Shaping a nanobody against a bacterial putative pre-16S rRNA nuclease

The target is a putative pre-16S rRNA nuclease from bacteria, with this sequence: MKTYLGIDYGKSKIGLAKGTDETRVATPMRILENNEKAIKLLDEIVDINEIDEIVVGYPLSLSGEVGPQAREVDAFIEEVAQAIDKPVNKQDERFSSRSAVSKGDDDASAAALILQTYLERISNN

The binder is a nanobody (VHH) that starts as: QLQLVESGGGLVQAGGSMRLSCAASRNLDYGYLGWHRQAPGKQRELVAKIEDGEPSPADSVKGRFTISRDNTKNTVYLQMNSLKVEDTAVYYCAALDEEDVERYWGQGTQVTVSS

Here is the predicted structure of the unmutated complex.
């Protein structure tokens, strides 16, 4: 059984979700402020929750091109990879209902959608 | 600065119950409070946590252990039911101060489950 952390990266906030490949259910976990302490705090959360792999939502344009948002996520992933000794996987967010989600949904729920999609994909392999 | 002191450990027979307490030197307004344990020859592992106000047990103790807190007493509890020999370990209270991203630990309390 492997435990996964799903991440919805934003400029101001970072949403987190957790799930396993055994249950294949992603659950919203929490929201972090995206500040200078975020990576160190994320490392603590990964350790505390015994996370095996990290999944980060990847916001490609509808045409599939890497835009400014995706490049920001790439920079974040590089910081995570340098600070946290866990595999980091990208989850394509195109056509996700998340793009239509209002401000009423929180970033932790968005992270859960990202992770849920990933868990369903790897379970078919 | 934050001081955490565990109590309530001891010897208990398998199938029994025990409640651990963790007294804090100041109030417990942290985003993470938890119980961890370390059995001989093993790495320290999570037992139960309150993260962002949401309590949850680790899978290995789900249905048997419950974490709670009493902010008026600055105390975190671990209720342990249906104890097994495999639960034998030193139990540690932990808190994460998210302001400086520093984890504080208690000194531990021994729990021994005899068959």
């Amino acid at each position: 059984m492997k435990t996964y952390l799903g991440i919805d990266y934003g400029k101001s906030k970072i949403g987190l979700a957790k799930g396993t490949d055994e249950t294949r259910v992603a659950t919203p976990m929490r929201i972090l402020e995206n500040n200078e302490k975020a990576i160190k705090l994320l490392d603590e959360i990964v350790d505390i929750n015994e996370i095996d792999e990290i999944v980060v939502g990847y916001p490609l344009s509808l045409s599939g091109e890497v835009g400014p948002q995706a490049r920001e996520v790439d920079a974040f992933i590089e910081e995570v990879a340098q600070a946290i000794d866990k595999p980091v996987n990208k989850q394509d967010e195109r056509f996700s209902s998340r793009s239509a989600v209002s401000k009423g949904d929180d970033d932790a729920s968005a992270a859960a959608l990202i992770l849920q999609t990933y868990l369903e994909r790897i379970s078919n392999n | 600065q934050l001081q955490l002191v565990e109590s309530g450990g001891g010897l208990v027979q398998a199938g029994g119950s025990m409640r651990l307490s963790c007294a804090a030197s100041r109030n417990l307004d942290y985003g993470y409070l938890g119980w961890h344990r370390q059995a001989p020859g093993k790495q320290r592992e999570l037992v139960a946590k309150i993260e962002d106000g949401e309590p949850s047990p680790a899978d290995s103790v789900k249905g048997r252990f419950t974490i709670s807190r009493d902010n008026t007493k600055n105390t975190v509890y671990l209720q342990m039911n249906s104890l097994k020999v495999e639960d034998t370990a030193v139990y540690y209270c932990a808190a994460l101060d998210e302001e400086d991203v520093e984890r504080y630990w208690g000194q531990g309390t021994q729990v021994t489950v005899s068959s």

The site on the target combines the helical residues Lys37, Lys40, Leu41, Glu44, Ile45, Asp47, Ile48 and Asn49 with the strand residues Lys18, Met29, Arg30 and Leu32. Numbering runs sequentially along each chain and follows no antibody scheme; CDR1, CDR2 and CDR3 are the nanobody's binding loops.

Nothing here is measured in a laboratory: the structures and the outcomes are all computed predictions. Each variant is built on the current lead, the best design so far, and compared with it.

Problem: What does p.Lys49Ser/p.Glu51Asp/p.Glu99Gln/p.Val101His, in CDR2 and CDR3, do to the starting design?

Solution: It comes out far behind in the prediction. In the starting nanobody, Lys49 and Glu51 hydrogen-bond to target Asn49, and Glu51 forms a salt bridge with target Arg30. Binder Glu99 has a backbone hydrogen bond to target Lys37, while Val101 rests on the target's Lys37, Lys40 and Leu41. The variant cannot be placed reliably, so which mutation matters is unknown.

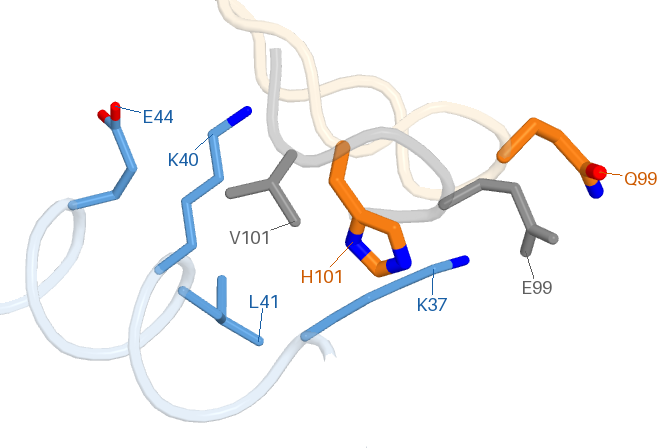
The mutations p.Val101His/p.Glu99Gln are laid onto the earlier pose, with old side chains gray, new ones orange, and target Lys37, Lys40, Leu41 and Glu44 blue. Here and below, any dashes link polar atoms that lie close in one sampled model; the text goes by what most predictions agree on, which may be fewer bonds.

Problem: How does p.Gly31Ile/p.Leu96Lys, in CDR1 and CDR3, fare?

Solution: The modelled interface deteriorates sharply, and no dependable binding mode emerges. Binder Gly31 has no lasting target contact, but Leu96 lies against target Glu44. Although lysine could in principle pair with that glutamate, a charge may be costly so near the target's hydrophobic Leu41 and Ile48.

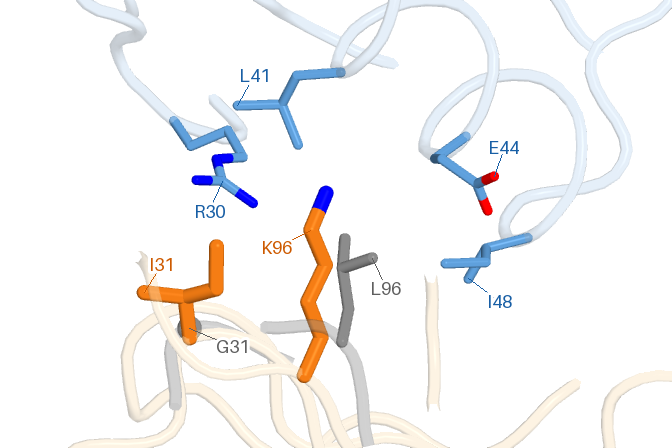
Here p.Leu96Lys/p.Gly31Ile is overlaid on the earlier pose beside target Arg30, Leu41, Glu44 and Ile48.

Problem: What follows from p.Lys49Gly/p.Glu98Arg, in CDR2 and CDR3?

Solution: This variant is expected to be a much weaker binder, and its placement is uncertain. In the current lead, Glu98 forms a salt bridge with target Arg30 and touches target Leu41. Arginine would turn that attraction into repulsion, while glycine at binder position 49 removes the side chain that bonds to target Asn49.

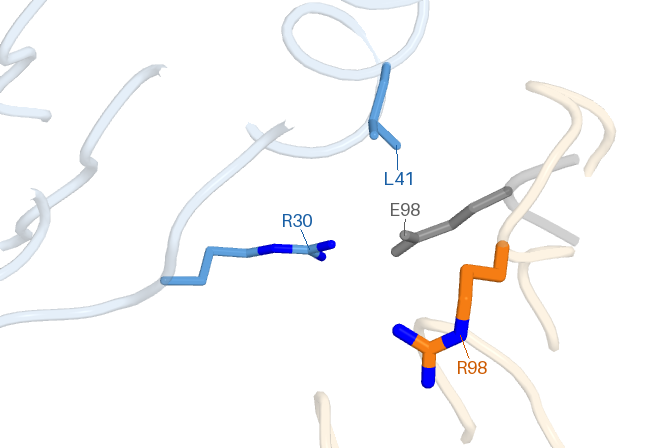
The mutation p.Glu98Arg is set onto the earlier pose with target Arg30 and Leu41.

Problem: What about p.Tyr32Phe/p.Lys49Gly/p.Glu99Asp/p.Arg103Lys, spanning all three loops?

Solution: The prediction puts it far behind, without a trustworthy pose. Binder Tyr32 and Arg103 both lean on target Ile48 in the current lead, and Arg103 forms salt bridges with target Glu44 and Asp47. Lysine keeps the charge but lacks the broad guanidinium group that can span neighbouring acids. That may contribute, as may the loss of binder Lys49.

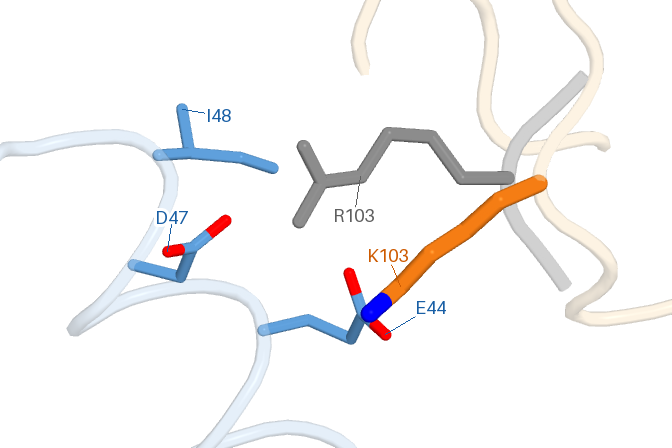
An overlay on the earlier pose shows p.Arg103Lys with target Glu44, Asp47 and Ile48.

Problem: Where does p.Gly31Asp/p.Arg103Lys land?

Solution: A much weaker binder is expected, again with no clear placement. Since binder Gly31 holds no steady contact, suspicion falls on losing Arg103 opposite the target's acids. However, replacing a flexible glycine with aspartate could also reshape CDR1.

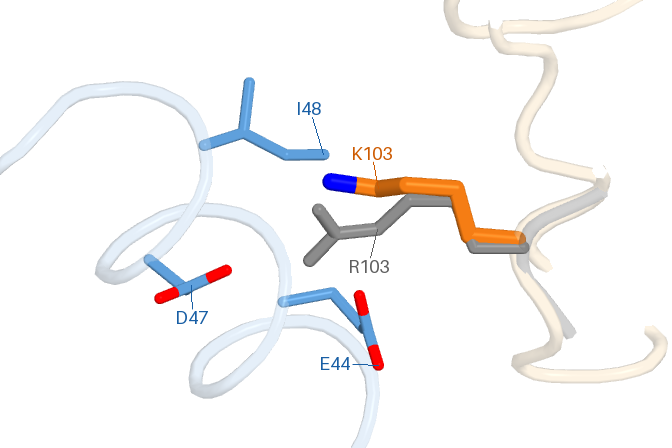
Target Glu44, Asp47 and Ile48 are drawn with p.Arg103Lys, superimposed on the earlier pose.

Problem: What is the effect of p.Leu28Ile/p.Tyr32Leu/p.Ser56Asn/p.Leu96Phe, across the three loops?

Solution: The modelled interface deteriorates. Binder Leu28 and Ser56 have no regular target partners, whereas Tyr32 meets target Ile48 and Leu96 meets target Glu44. Removing one ring and adding another may spoil the fit against the helix, though the new pose is too uncertain to confirm this.

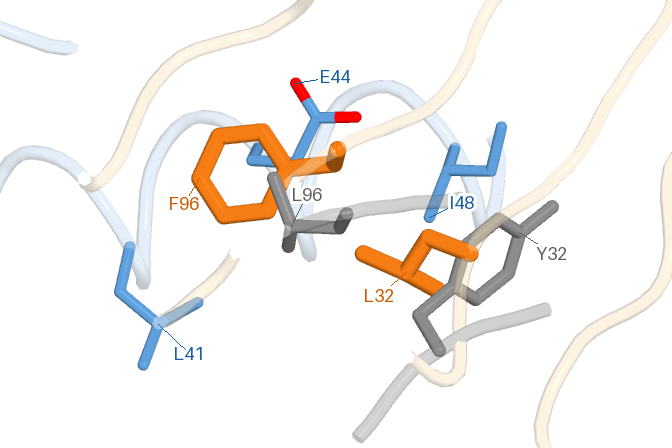
The mutations p.Leu96Phe/p.Tyr32Leu appear with target Leu41, Glu44 and Ile48.

Problem: How does p.Leu28Ile/p.Pro57Tyr, in CDR1 and CDR2, compare?

Solution: It comes out about level in the prediction. Neither position engages the target steadily before or after mutation, which may be why both changes are tolerated. The starting design remains the current lead.

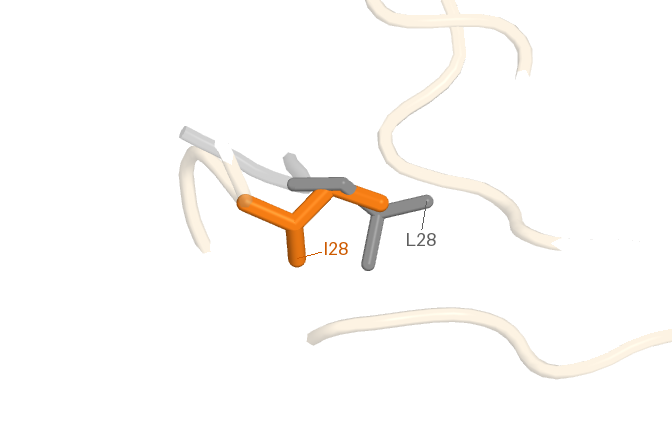
The mutation p.Leu28Ile is shown with no target residue near enough to draw.

Problem: What happens with p.Tyr32Phe/p.Asp52Phe, in CDR1 and CDR2?

Solution: The modelled interface improves, and both mutations enter the current lead. Binder Phe32 sits on target Ile48 as tyrosine does, so that contact needs no hydroxyl. Where binder Asp52 only grazes target Arg30, Phe52 packs against it. An aromatic ring suits arginine's flat, charged head and aliphatic stem, a plausible source of the gain, though the two mutations are not separated.

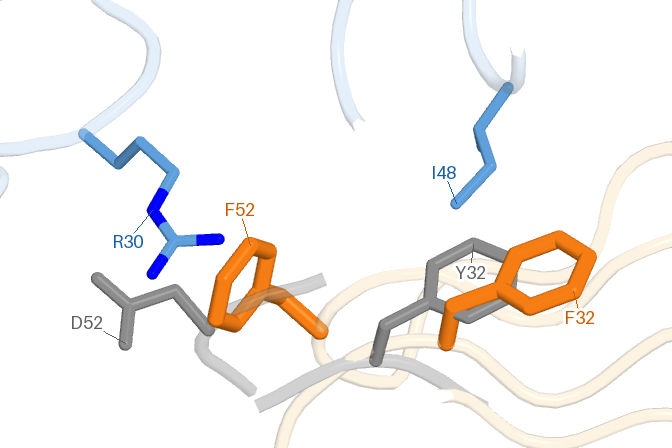
The mutations p.Tyr32Phe/p.Asp52Phe are seen with target Arg30 and Ile48.

Problem: What does p.Phe52Val/p.Glu102Leu, in CDR2 and CDR3, do?

Solution: It is expected to be a far weaker binder, and it finds no convincing position on the target. Valine lacks the ring that binder Phe52 lays on target Arg30. Leucine cannot make the salt bridge that joins the current lead's Glu102 to target Lys40. Either loss could matter.

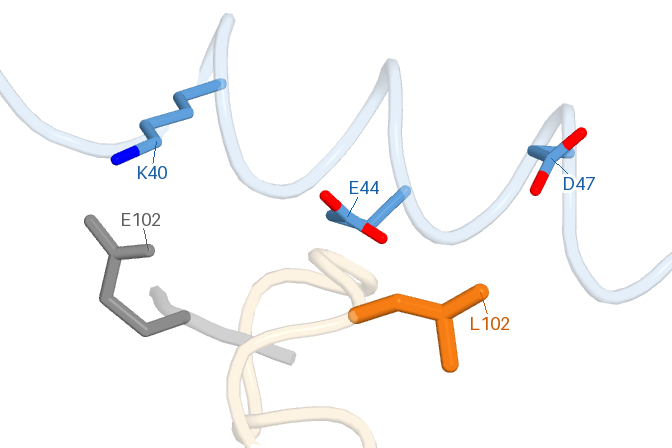
Laid onto the earlier pose, p.Glu102Leu appears near target Lys40, Glu44 and Asp47.

Problem: How does p.Glu51Met/p.Asp100Thr, in CDR2 and CDR3, turn out?

Solution: This variant comes out behind in the prediction. Binder position 51 trades a hydrogen bond to target Asn49 for packing against target Ile48. Binder position 100 goes from brushing target Lys40 to brushing Lys37. The salt bridge between binder Glu102 and target Lys40 also disappears, so in this setting the new packing may not repay the polar losses.

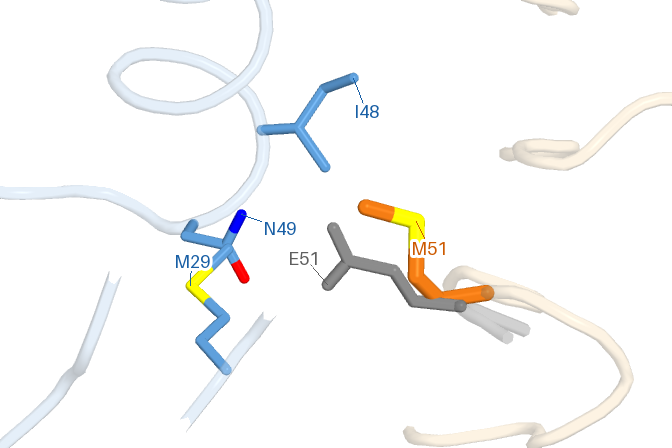
The mutation p.Glu51Met is drawn with target Met29, Ile48 and Asn49.

Problem: What comes of p.Phe32Leu/p.Phe52Gly/p.Ser56Asn/p.Leu96Phe?

Solution: A weaker binder is expected. Binder residue 32 shifts from target Ile48 to Glu44 and Ile45, Gly52 gives up target Arg30, and Asn56 stays uninvolved. Binder Phe96 reaches target Leu41 as well as Glu44, and Lys49 now touches target Ile48. Meanwhile binder Val101 loses target Leu41 and Arg103 loses target Ile48, suggesting that the new packing displaces useful contacts.

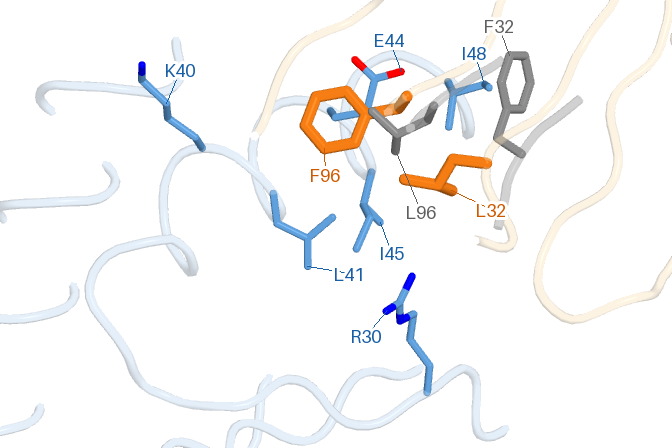
The mutations p.Leu96Phe/p.Phe32Leu are shown among target Leu41, Glu44, Ile45 and Ile48.

Problem: Where does p.Leu28Phe/p.Glu51Leu stand?

Solution: Here the modelled interface deteriorates. Binder Phe28 makes no steady contact, and Leu51 exchanges the hydrogen bond to target Asn49 for contact with Ile48. Binder Arg103 loses its own hold on that isoleucine. Binder Lys49 is no longer near the like charge of target Lys18, but any relief appears insufficient.

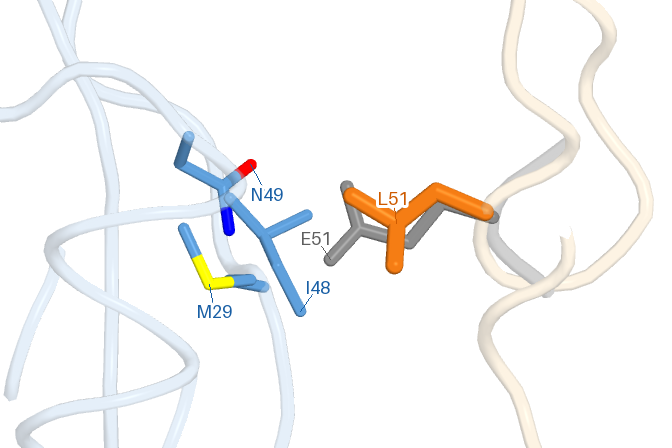
Target Met29, Ile48 and Asn49 accompany p.Glu51Leu.

Problem: What is the result of p.Phe32Arg/p.Phe52Pro/p.Leu96Pro/p.Glu98Tyr?

Solution: It falls far behind in the prediction and cannot be positioned with confidence. The mutations replace the side chains that lie against target Ile48, Arg30 and Glu44, along with the acid that pairs with Arg30. The prolines may also distort the binder's backbone.

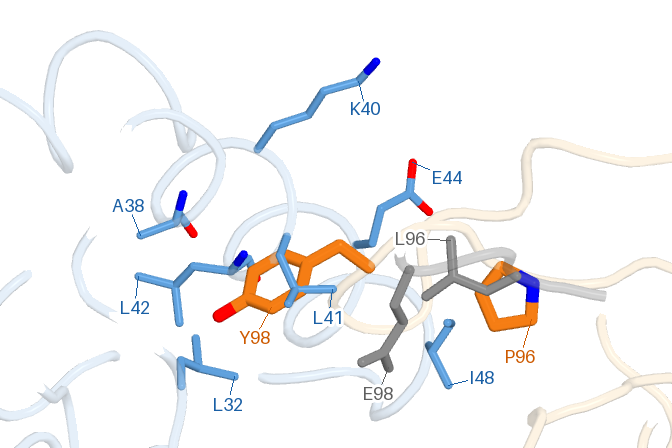
The mutations p.Glu98Tyr/p.Leu96Pro are overlaid on the earlier pose near target Leu32, Leu41, Glu44 and Ile48.

Problem: How does p.Leu96Arg/p.Arg103Met, within CDR3, perform?

Solution: The modelled interface deteriorates greatly, leaving the pose unresolved. Methionine cannot reproduce binder Arg103's salt bridges to target Glu44 and Asp47. An arginine in place of binder Leu96, also beside Glu44, does not compensate, which suggests that the exact location of the charge matters.

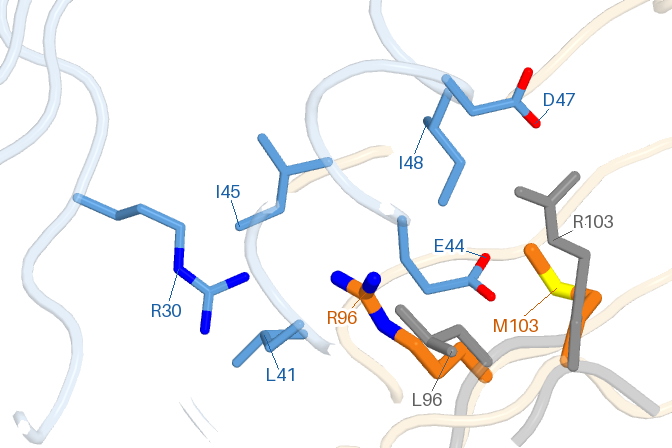
Set onto the earlier pose, p.Leu96Arg/p.Arg103Met appears with target Leu41, Glu44, Asp47 and Ile48.

Problem: What about p.Phe32Val/p.Leu96Val/p.Glu98Leu/p.Arg103Lys?

Solution: This is expected to be a much weaker binder, with no reliable geometry to inspect. The shorter valines may fail to reach target Ile48 and Glu44. Binder Leu98 has no charge to offer target Arg30, and Lys103 may span the target's acids less well than arginine.

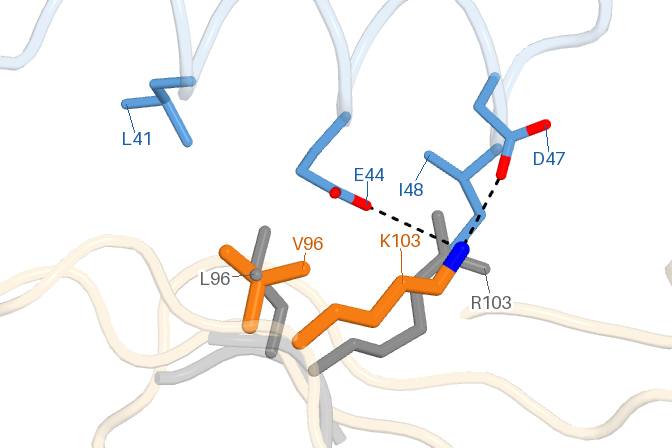
The mutations p.Arg103Lys/p.Leu96Val are drawn with target Leu41, Glu44, Asp47 and Ile48.

Problem: What follows from p.Leu28Phe/p.Asp29Asn/p.Pro55Ile/p.Glu99Asp, across the three loops?

Solution: It comes out ahead in the prediction, and all four mutations are carried forward. Binder Asp99 keeps the backbone hydrogen bond to target Lys37, while binder positions 28, 29 and 55 have no persistent target contact in either design. The contacts do not explain the gain.

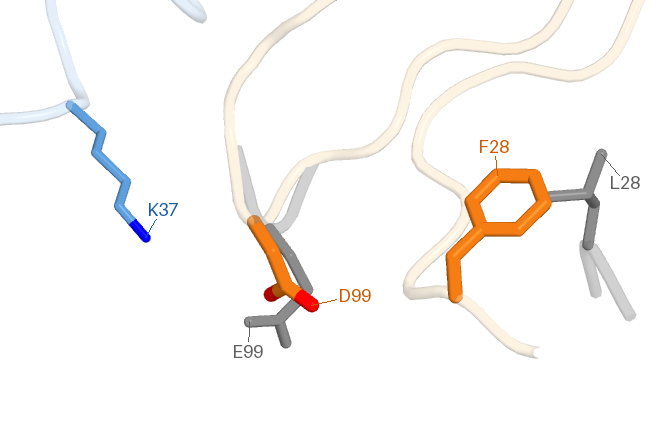
The mutations p.Glu99Asp/p.Leu28Phe are shown with target Lys37.

Problem: How does p.Tyr30Ala/p.Glu51Met/p.Pro57Tyr/p.Asp100Thr, also across the three loops, fare?

Solution: It is expected to be a stronger binder and becomes the current lead. Binder Met51 forgoes the hydrogen bond to target Asn49 and nestles against Ile45 and Ile48, while binder Phe52 gains contact with target Met29 and Ile45. Binder Ala30 and Tyr57 make no steady contact, and Thr100, like the aspartate, only skims target Lys40. Since p.Glu51Met/p.Asp100Thr falls behind on an earlier lead, context seems to matter: the other mutations may let Met51 and Phe52 cover a broader hydrophobic patch together.

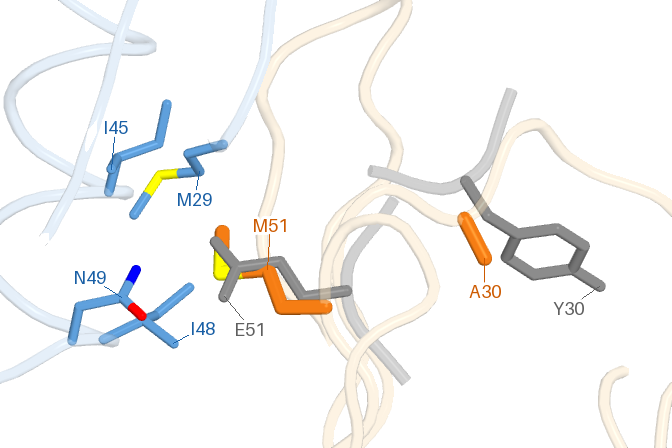
The mutations p.Glu51Met/p.Tyr30Ala appear with target Met29, Ile45, Ile48 and Asn49.

This variant is the best overall, far ahead of the start in the prediction and with a confidently modelled interface. It carries p.Leu28Phe/p.Asp29Asn/p.Tyr30Ala/p.Tyr32Phe/p.Glu51Met/p.Asp52Phe/p.Pro55Ile/p.Pro57Tyr/p.Glu99Asp/p.Asp100Thr.

Its sequence is: QLQLVESGGGLVQAGGSMRLSCAASRNFNAGFLGWHRQAPGKQRELVAKIMFGEISYADSVKGRFTISRDNTKNTVYLQMNSLKVEDTAVYYCAALDEDTVERYWGQGTQVTVSS

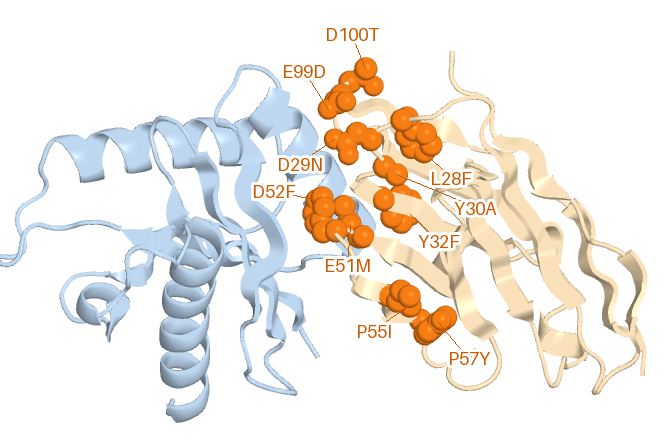
The whole final complex shows the target in pale blue and the binder in pale orange, with side chains that differ from the start as orange spheres.

Against this target, the predictions favor hydrophobic packing flanked by matched charges. They favor an aromatic ring at binder position 32 for target Ile48, and another at 52 for target Met29, Arg30 and Ile45. Methionine at binder position 51 is favored only in the setting where it also reaches target Ile45. In CDR3, the preferred residues are Leu96 against target Glu44, an acidic Glu98 for target Arg30, a compact Val101 against target Lys37, Lys40 and Leu41, and Arg103 for target Glu44 and Asp47. Either acid at binder position 99 keeps the backbone bond to target Lys37.

The predictions argue against removing the binder's rings at 32 and 52, putting a charge at 96, losing the acid at 98, or replacing Arg103, even with lysine. Variants that shorten binder Lys49 also fall far behind, despite its nearness to target Lys18. Because every variant combines mutations, each of these preferences is an inference from combined effects.